Substitutions in a minibinder against a Thermococci tRNA-modifying enzyme

The target is tRNA(Phe) (4-demethylwyosine(37)-C(7)) aminocarboxypropyltransferase from Thermococci.

Target sequence: MRSTRLIKPRIREILSRELPEELVEMLPKHWVQIGDVLILPLRQELEPYKHRIAEVYAQVIGVKTVLRKGRIGGEFRETNYEVLYGSDTVTVHVENGIRYKLDVAKVMFSPANVKERVRMAKVARPGELVVDMFAGIGHLSLPMAVHGKARVIAIEKSPYTFQFLVENIELNRVQDRMTAYNIDNRDFPGENIADRILMGYVVTTHEFIPKALSIAKDEAVIHYHNTVPERLMPEEPFRTFREIAREHGYEAEKLNELVIKRYAPGVWHVVVDVRVFKK

Starting minibinder sequence: QDEFDYFIDLLDFDPEDEEYLEKDFRNFLAEVEEGMDKGEDPERAFEKFMRRVRKRLGDKMSEDDFEDFRYLFRDVMDIYVFAIERELRRAARR

Predicted structure:
């Protein structure tokens, strides 16, 4: 296994023999690695050398496939990625002892969210029922089933993403406590059943608060993700959650608040952990 | 990593262009808020912002990349509009 401290110098050593120094200075200094697939940003100036550059990054880092966010029109992708090296975009990413199978070209799996995924492993309690309203491939709820020993109902609307969710339940051997549904979460029939609810959607998540409350027991914990204008922090997103909860007969108590990442200039992705009580 | 930062990293904008976009986007959000206080449609400010982005950064993006930016900027505008509308309702109840 190679030391990550030597990656950039080794790439530079190889490519300095093949590229003008001005182009070597433009080589990517940052990338995203998911399992054995690499996403590599390349400047326009590097276009004539893109495949060779990608090959060198793949060799030094040790990945099978290198993708680039496509500048080229839709003929190469469903999600705007170009294959620079290799071909297979499906990988198994291991994080905190959890296996995440995904198609890197089609499903977002952000390294910025690693702390939240690790945190989810720690907050769940054995035997409690968790409903994950926005399961994806099991991003946040697999840690709860695997490490937290919680029972999980995972809801994912996308049939394609749902297939990976099902495979991930099997890969992590949590079939005995985790079940997946390929439905719109608004159609989920369970009421007053959940001890814990994941609301991991990031945009307009407030629209789903009434449904989350209908699924919640009379007392429950809701992990509420949303995007918040910086100007309205730190009062939001909890203030809006509490207002909507009160309209539906619940009182709300903020247990925790974390800034996950910047969503856009002036807008942040935030999670609040909320205890709700039916009045 | 948010959608915006992820997208910027993939396109590898130079620092000057990143700084420009961040500043102009914050100005756009302020323009939307000011317009809503006056009853103006946020769409006008959005279209002006998108024209500025195309003029400054359009040659550094594919058409697909530009449309992805348009979608993201609209999502962020919708977030902002919702938050401001809620603030206005709170103020009206006082």
């Amino acid at each position: 296994m190679r030391s990550t401290r030597l990656i950039k110098p080794r790439i530079r050593e190889i490519l300095s023999r093949e590229l003008p120094e001005e182009l070597v200075e433009m080589l990517p200094k940052h990338w995203v690695q998911i399992g054995d697939v690499l996403i590599l940003p390349l400047r326009q100036e590097l276009e004539p050398y893109k495949h060779r550059i990608a090959e060198v990054y793949a060799q030094v880092i040790g990945v099978k496939t290198v993708l680039r966010k496509g500048r080229i029109g839709g003929e190469f992708r469903e999600t705007n990625y170009e294959v620079l090296y290799g071909s297979d975009t499906v990988t198994v990413h291991v994080e905190n002892g959890i296996r995440y199978k995904l198609d890197v070209a089609k499903v977002m799996f952000s390294p910025a969210n690693v702390k939240e995924r690790v945190r989810m492993a720690k907050v769940a309690r054995p035997g409690e029922l968790v409903v994950d309203m926005f399961a994806g491939i099991g991003h946040l709820s697999l840690p709860m089933a695997v490490h937290g020993k919680a029972r999980v109902i995972a809801i994912e609307k996308s049939p394609y993403t749902f297939q990976f969710l099902v495979e991930n339940i099997e890969l992590n051997r949590v079939q005995d406590r985790m079940t997946a549904y390929n439905i719109d979460n608004r159609d989920f029939p369970g009421e007053n059943i959940a001890d814990r609810i994941l609301m991991g959607y990031v945009v307009t998540t407030h629209e789903f608060i009434p449904k989350a409350l209908s699924i919640a027991k009379d007392e429950a914990v809701i992990h509420y993700h949303n995007t918040v204008p910086e100007r309205l922090m730190p009062e939001e997103p909890f203030r809006t959650f509490r207002e909507i909860a009160r309209e539906h007969g619940y009182e709300a108590e903020k247990l925790n608040e974390l800034v996950i990442k910047r969503y856009a200039p002036g807008v942040w992705h935030v999670v609040v952990d909320v205890r709700v009580f039916k009045k | 990593q948010d959608e915006f930062d992820y997208f910027i990293d993939l396109l590898d904008f130079d620092p000057e262009d990143e700084e420009y976009l961040e500043k102009d986007f914050r100005n756009f959000l302020a323009e939307v808020e000011e317009g809503m206080d006056k009853g103006e449609d946020p769409e006008r400010a959005f279209e002006k912002f998108m024209r500025r982005v195309r003029k400054r950064l359009g040659d550094k993006m594919s058409e697909d990349d530009f449309e992805d930016f348009r979608y993201l900027f609209r999502d962020v505008m919708d977030i902002y509009v919702f938050a401001i509308e809620r603030e206005l309702r709170r103020a009206a109840r006082r």

All structures and binding outcomes here are predictions from a computer model of the interface, not measurements.

Design 1, Y6D/D64G/D68E, is predicted to strengthen binding relative to the start. In binder helix 1, D6 replaces tyrosine packing against target I39 with a salt bridge to target K69. In helix 4, E68 gives up the aspartate's bridge to that lysine and reaches target I72, while position 64 makes no stable contact. Acids plausibly suit this basic region, though no substitution is tested alone. This design becomes the incumbent.

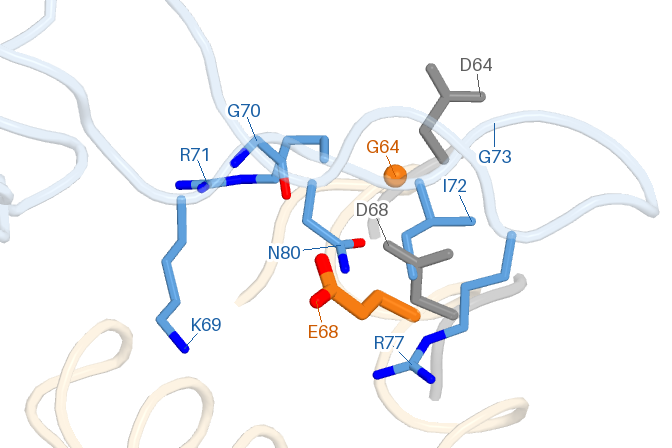
D68E and D64G with target K69, R71, I72 and N80, showing old side chains in gray, new ones in orange and target residues in blue. Each close-up shows one of several predicted models, with close polar atoms joined by dashes; the discussion ignores those that don't recur across predictions.

Design 2 adds E3A/D65Q and is favored by the calculation. Near the binder's N-terminus, A3 rests against target Y263, whereas the glutamate paired with target R77. Q65 loses the aspartate's salt bridge to target R71, but binder E68 takes it over, which may offset the loss. Both substitutions are kept.

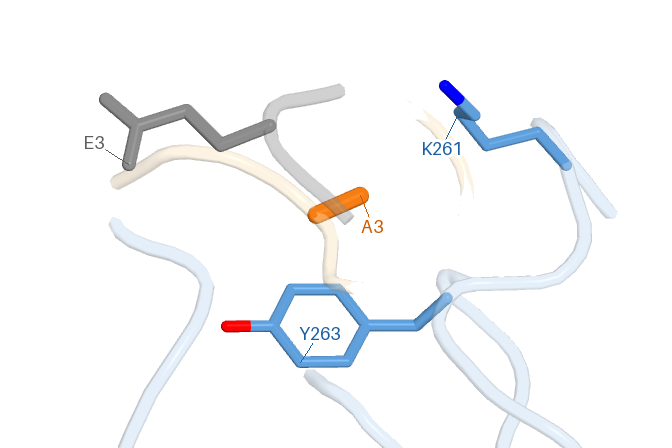
E3A beside target K261 and Y263, with the old binder laid onto the new pose.

Design 3, E67G/V76A, is predicted to diminish binding. In binder helix 4, G67 loses contact with target R71, and A76 only grazes the target where valine lay against its Y263 and A264. Binder E68 and Y71 also disengage from target R71. Glycine may loosen this stretch of helix, although the two effects are not separated. The incumbent stands.

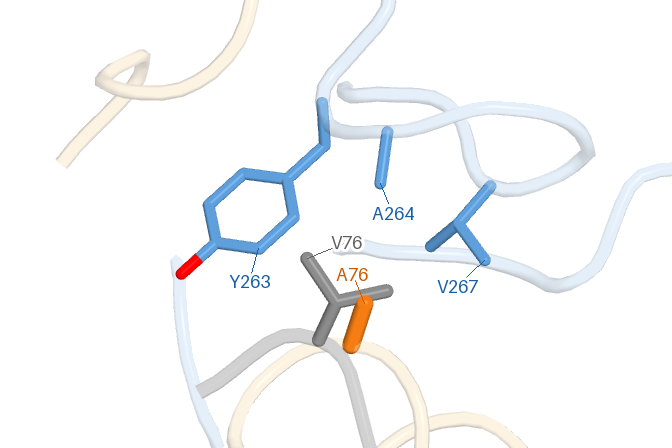
V76A with target Y263, A264 and V267.

Design 4, Q1M/E68L/I79A/A83L, is disfavored by the calculation. Binder M1 gains contact with target M108, and L83 extends from target P229 to L232, E236 and T240. However, L68 cannot keep the salt bridge to target R71, and A79 gives up most of the isoleucine's packing against target V203, T227 and Y263. These losses appear to outweigh the gains, and nothing is retained.

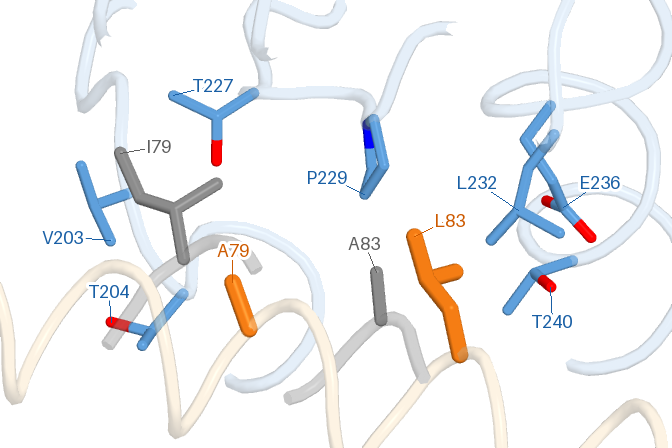
A83L and I79A with target V203, T227, P229 and L232.

Design 5, D75F/F82N/R90W, is predicted to weaken binding greatly. Along binder helix 4, F75 finds target E75, F76 and V203, but N82 loses the aromatic contact with target H206. W90 retains a hydrogen bond to target E243 in place of the arginine's salt bridges to E236 and E243. Removing a positive charge from that acidic patch is one likely cost. The design is discarded.

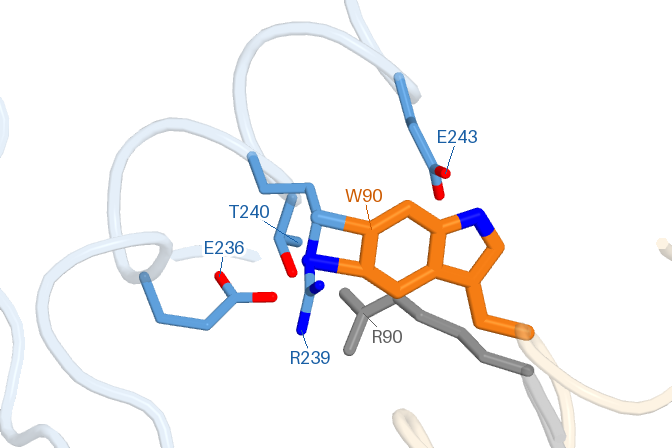
R90W with target E236, R239, T240 and E243.

Design 6 introduces E47R/S62T/Y71D/R86K and is predicted to boost binding. Binder D71 turns a packing contact with target R71 into a salt bridge, while binder E68 shifts to that arginine's backbone and to target N80. K86 preserves the bridge to target E243, T62 loses a backbone hydrogen bond to target Q44, and position 47 stays off the interface. The rearrangement around target R71 may explain the gain. All four substitutions enter the incumbent.

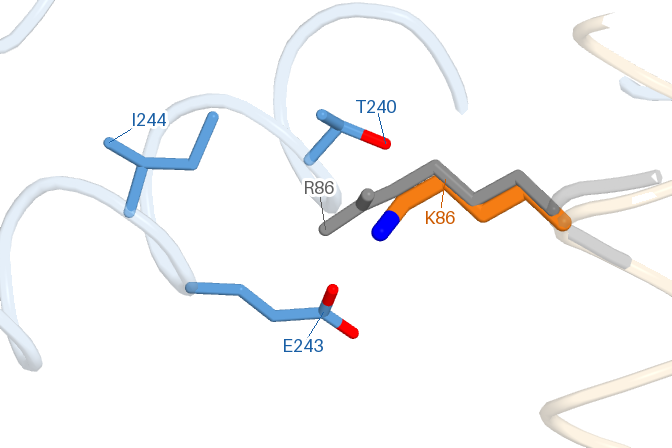
R86K with target T240, E243 and I244.

Design 7, D5Y/E22L/L29M/E33L, is strongly disfavored by the calculation. In the incumbent, binder D5 and E22 pair with target R262, E33 pairs with target R231, and L29 lies at the edge of the interface. The variant cannot be placed reliably on the target, so its contacts are unknown. Stripping the acids that face these arginines is a reasonable explanation, and the incumbent is unchanged.

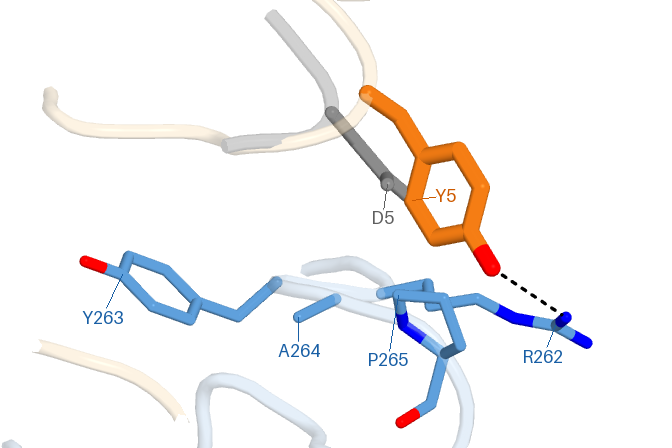
D5Y with target R262, Y263, A264 and P265.

Design 8, D14S/R90A, is predicted to be very harmful. Binder D14, in a loop, only brushes target R43, and serine makes no lasting contact. A90 forfeits the arginine's salt bridges to target E236 and E243, its hydrogen bond to T240 and its packing against R239. Position 90 is therefore the likelier cause, in keeping with design 5. Neither substitution is kept.

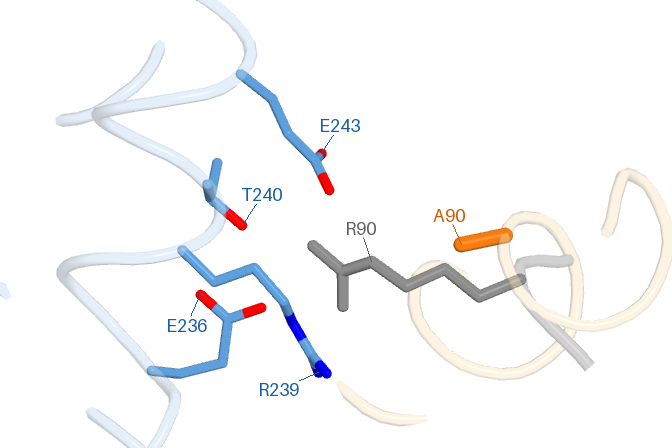
R90A with target E236, R239, T240 and E243.

Design 9, D5Y/L10I/F82W/R90H, is predicted to diminish binding sharply. Binder I10 moves from target I39 and K69 toward G70 and N80, and W82 adds a hydrogen bond to target H206. Y5 still hydrogen bonds to target R262, as H90 does to target E243, but both positions lose their salt bridges. Neutral hydrogen bonds seem to be poor replacements for charge pairs here. The incumbent remains.

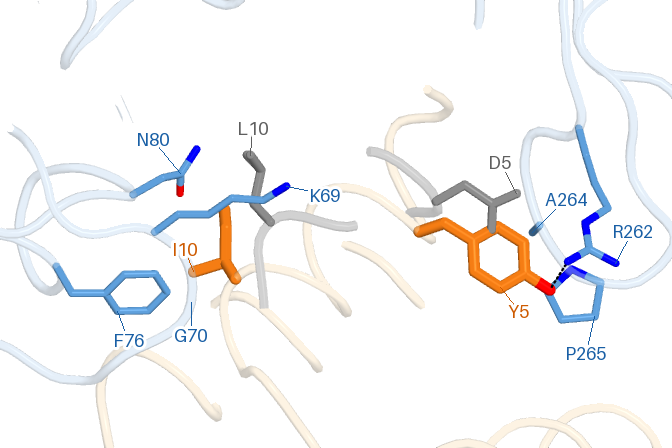
D5Y and L10I with target K69, G70, N80, R262 and P265.

Design 10, E63K/E67G, is heavily disfavored by the calculation. Direct contacts do little to explain this: binder position 63 has no stable partner, and position 67 only skims target R71 before and after. Neighboring binder E68 does lose its hold on target N80 and the R71 backbone. As in design 3, glycine may unsettle this part of helix 4. The pair is dropped.

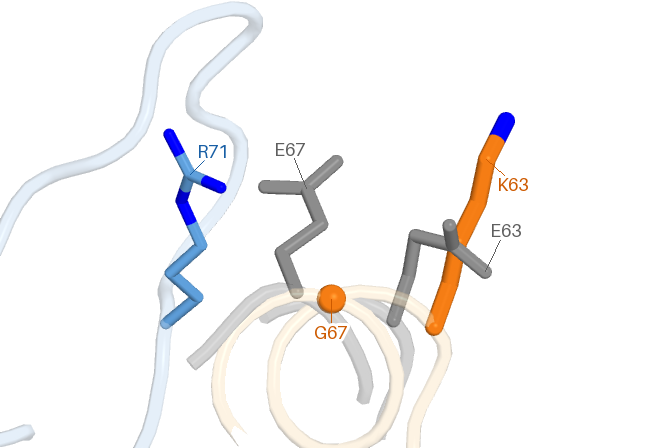
E67G and E63K with target R71.

Design 11, D12G/M61H, is predicted to weaken binding substantially. Both positions lie in binder loops. G12 loses the aspartate's packing against target P41, and H61 loses a marginal contact with target Q44. The binder shifts as a whole, with D2 switching from target K69 to R262 and D5 losing its backbone hydrogen bond to target Y263. A more flexible loop could underlie the movement. The incumbent is retained.

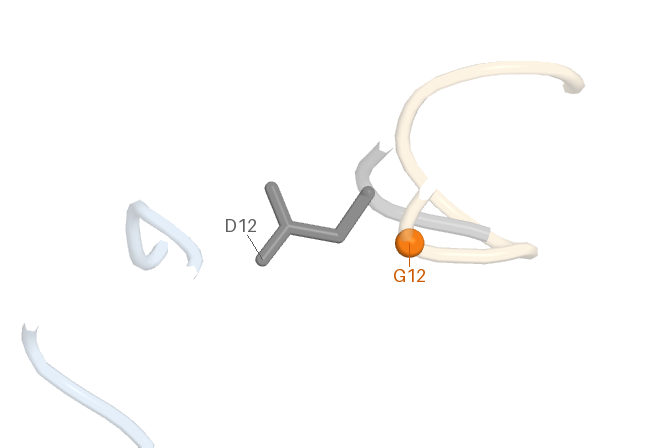
D12G, with the old binder laid onto the new pose and no target residue near enough to draw.

Design 12, M61H alone, is predicted to be helpful. Like methionine, the histidine makes only glancing contact with target Q44, so local contacts do not explain the gain. Farther away, binder A3 and F4 settle against target K261 and R262, respectively, while D5 leaves target Y263. Comparison with design 11 identifies D12G as the damaging substitution in that pair. M61H is carried forward.

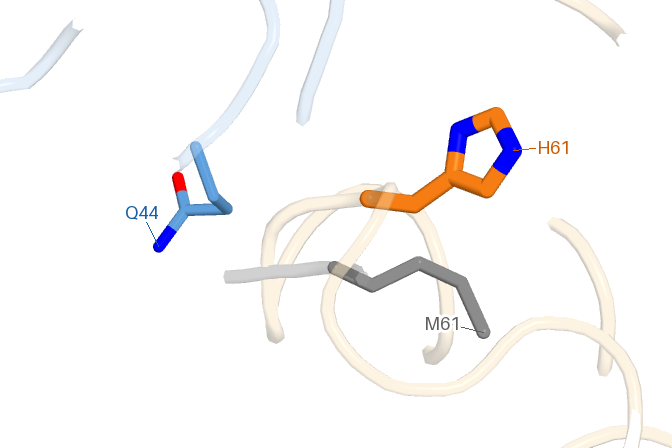
M61H with target Q44.

Design 13, E22D/E63K/V76A, is predicted to strengthen binding. In helix 2, the shorter D22 keeps both the salt bridge to target R262 and the contact with P265. K63 remains away from the target. A76 retains target Y263 but releases A264 and V267, and binder I79 now also meets Y263. The source of the gain is unclear, but the tolerance of E63K and V76A points to E67G as the liability in designs 3 and 10. This design becomes the incumbent.

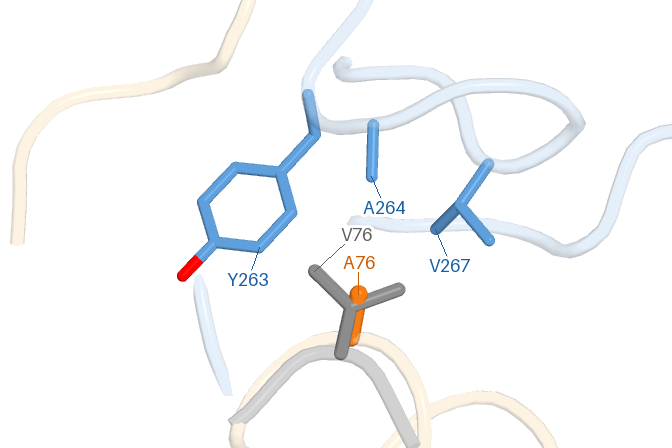
V76A beside target Y263, A264 and V267.

Design 14, D5L/E18Y/R26K/E68I, is predicted to diminish binding markedly. Binder L5 loses contact with target K261 and R262, Y18 reduces a salt bridge with R262 to a hydrogen bond, and K26 no longer pairs with target E230. I68 still lies against target G70, R71 and N80, but lacks the glutamate's hydrogen bonds and its bridge to target K69. Packing alone apparently cannot replace these polar interactions, and the set is rejected.

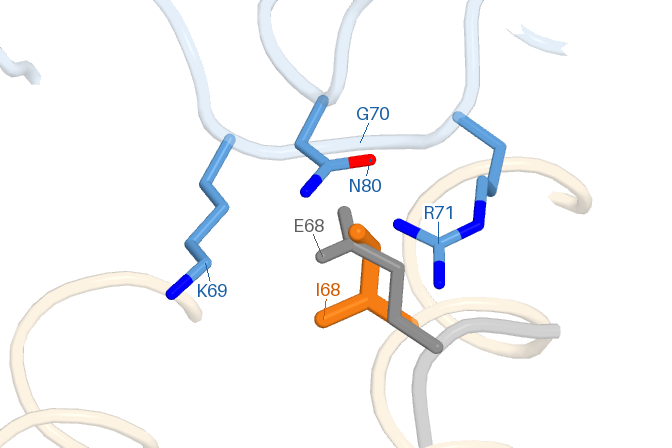
E68I with target K69, G70, R71 and N80.

Design 15, D6N/I8V/K86G, is predicted to be harmless, leaving binding about the same. Binder N6 keeps a hydrogen bond to target S110 and exchanges the salt bridge to target K261 for a hydrogen bond. V8 stays peripheral, and G86 loses a hydrogen bond to target T240. These positions seem tolerant, though a new bridge between binder D75 and target R77 may compensate. The incumbent is not replaced.

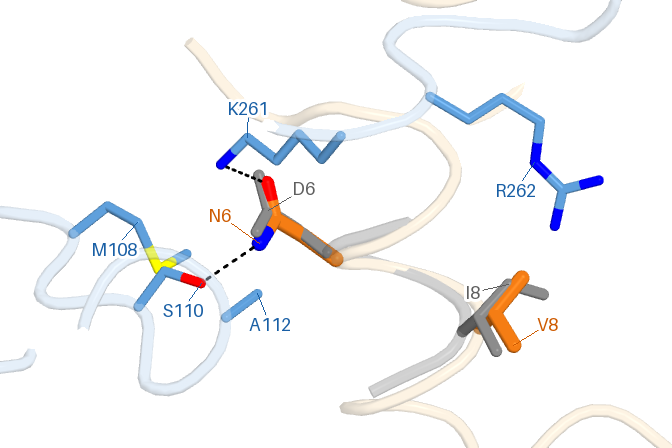
D6N and I8V with target S110, K261 and R262.

Design 16, D22K/Q65Y/L72M/Y80F, is strongly disfavored by the calculation. Binder Y65 keeps a hydrogen bond to the backbone of target K69, M72 moves from target Y263 to A264, and F80 stays on target P229. K22, however, puts a positive charge beside target R262, where aspartate formed a salt bridge. That repulsion is the most plausible cause, although it is not isolated. The incumbent stands.

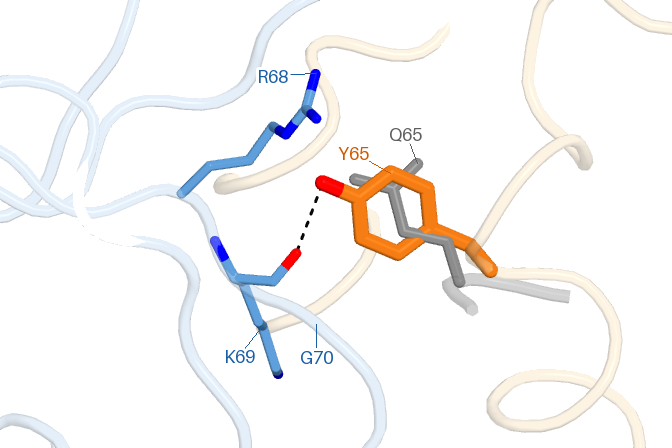
Q65Y with target R68, K69 and G70.

Design 13 is the best overall, with a confidently modelled interface and predicted binding far stronger than at the start. It carries E3A/Y6D/E22D/E47R/M61H/S62T/E63K/D64G/D65Q/D68E/Y71D/V76A/R86K.

Final sequence: QDAFDDFIDLLDFDPEDEEYLDKDFRNFLAEVEEGMDKGEDPERAFRKFMRRVRKRLGDKHTKGQFEEFRDLFRDAMDIYVFAIEKELRRAARR

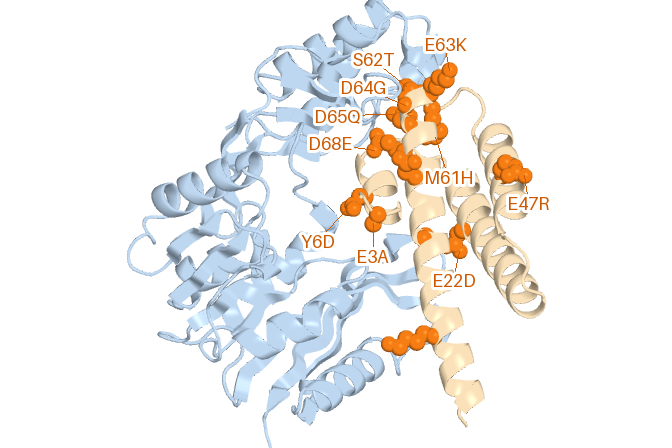
The whole final complex, with the target in pale blue, the binder in pale orange and side chains that differ from the start as orange spheres.

The predictions favor a binder that matches the target's charged patches around a nonpolar center, although most evidence comes from grouped substitutions. Acids at binder positions 5, 18 and 22 face target R262, with either aspartate or glutamate serving at 22. Acids at 67, 68 and 71 engage target K69 to R71. Binder R26 and E33 complement target E230 and R231, and arginine at 90 suits target E236 and E243. Between these patches, binder F4, F25, L72, I79, Y80 and F82 provide hydrophobic or aromatic surface against target Y263 to P265, V203, P229 and H206. Histidine is preferred to methionine at binder position 61, alanine suffices at 76, and positions 6 and 86 need not be charged.

The calculation disfavors designs that remove the charge at binder positions 5, 22, 68 or 90, place a positive side chain next to target R262, or put glycine at binder position 12 or 67. Added hydrophobic contact does not rescue predicted binding in the designs that give up those charges.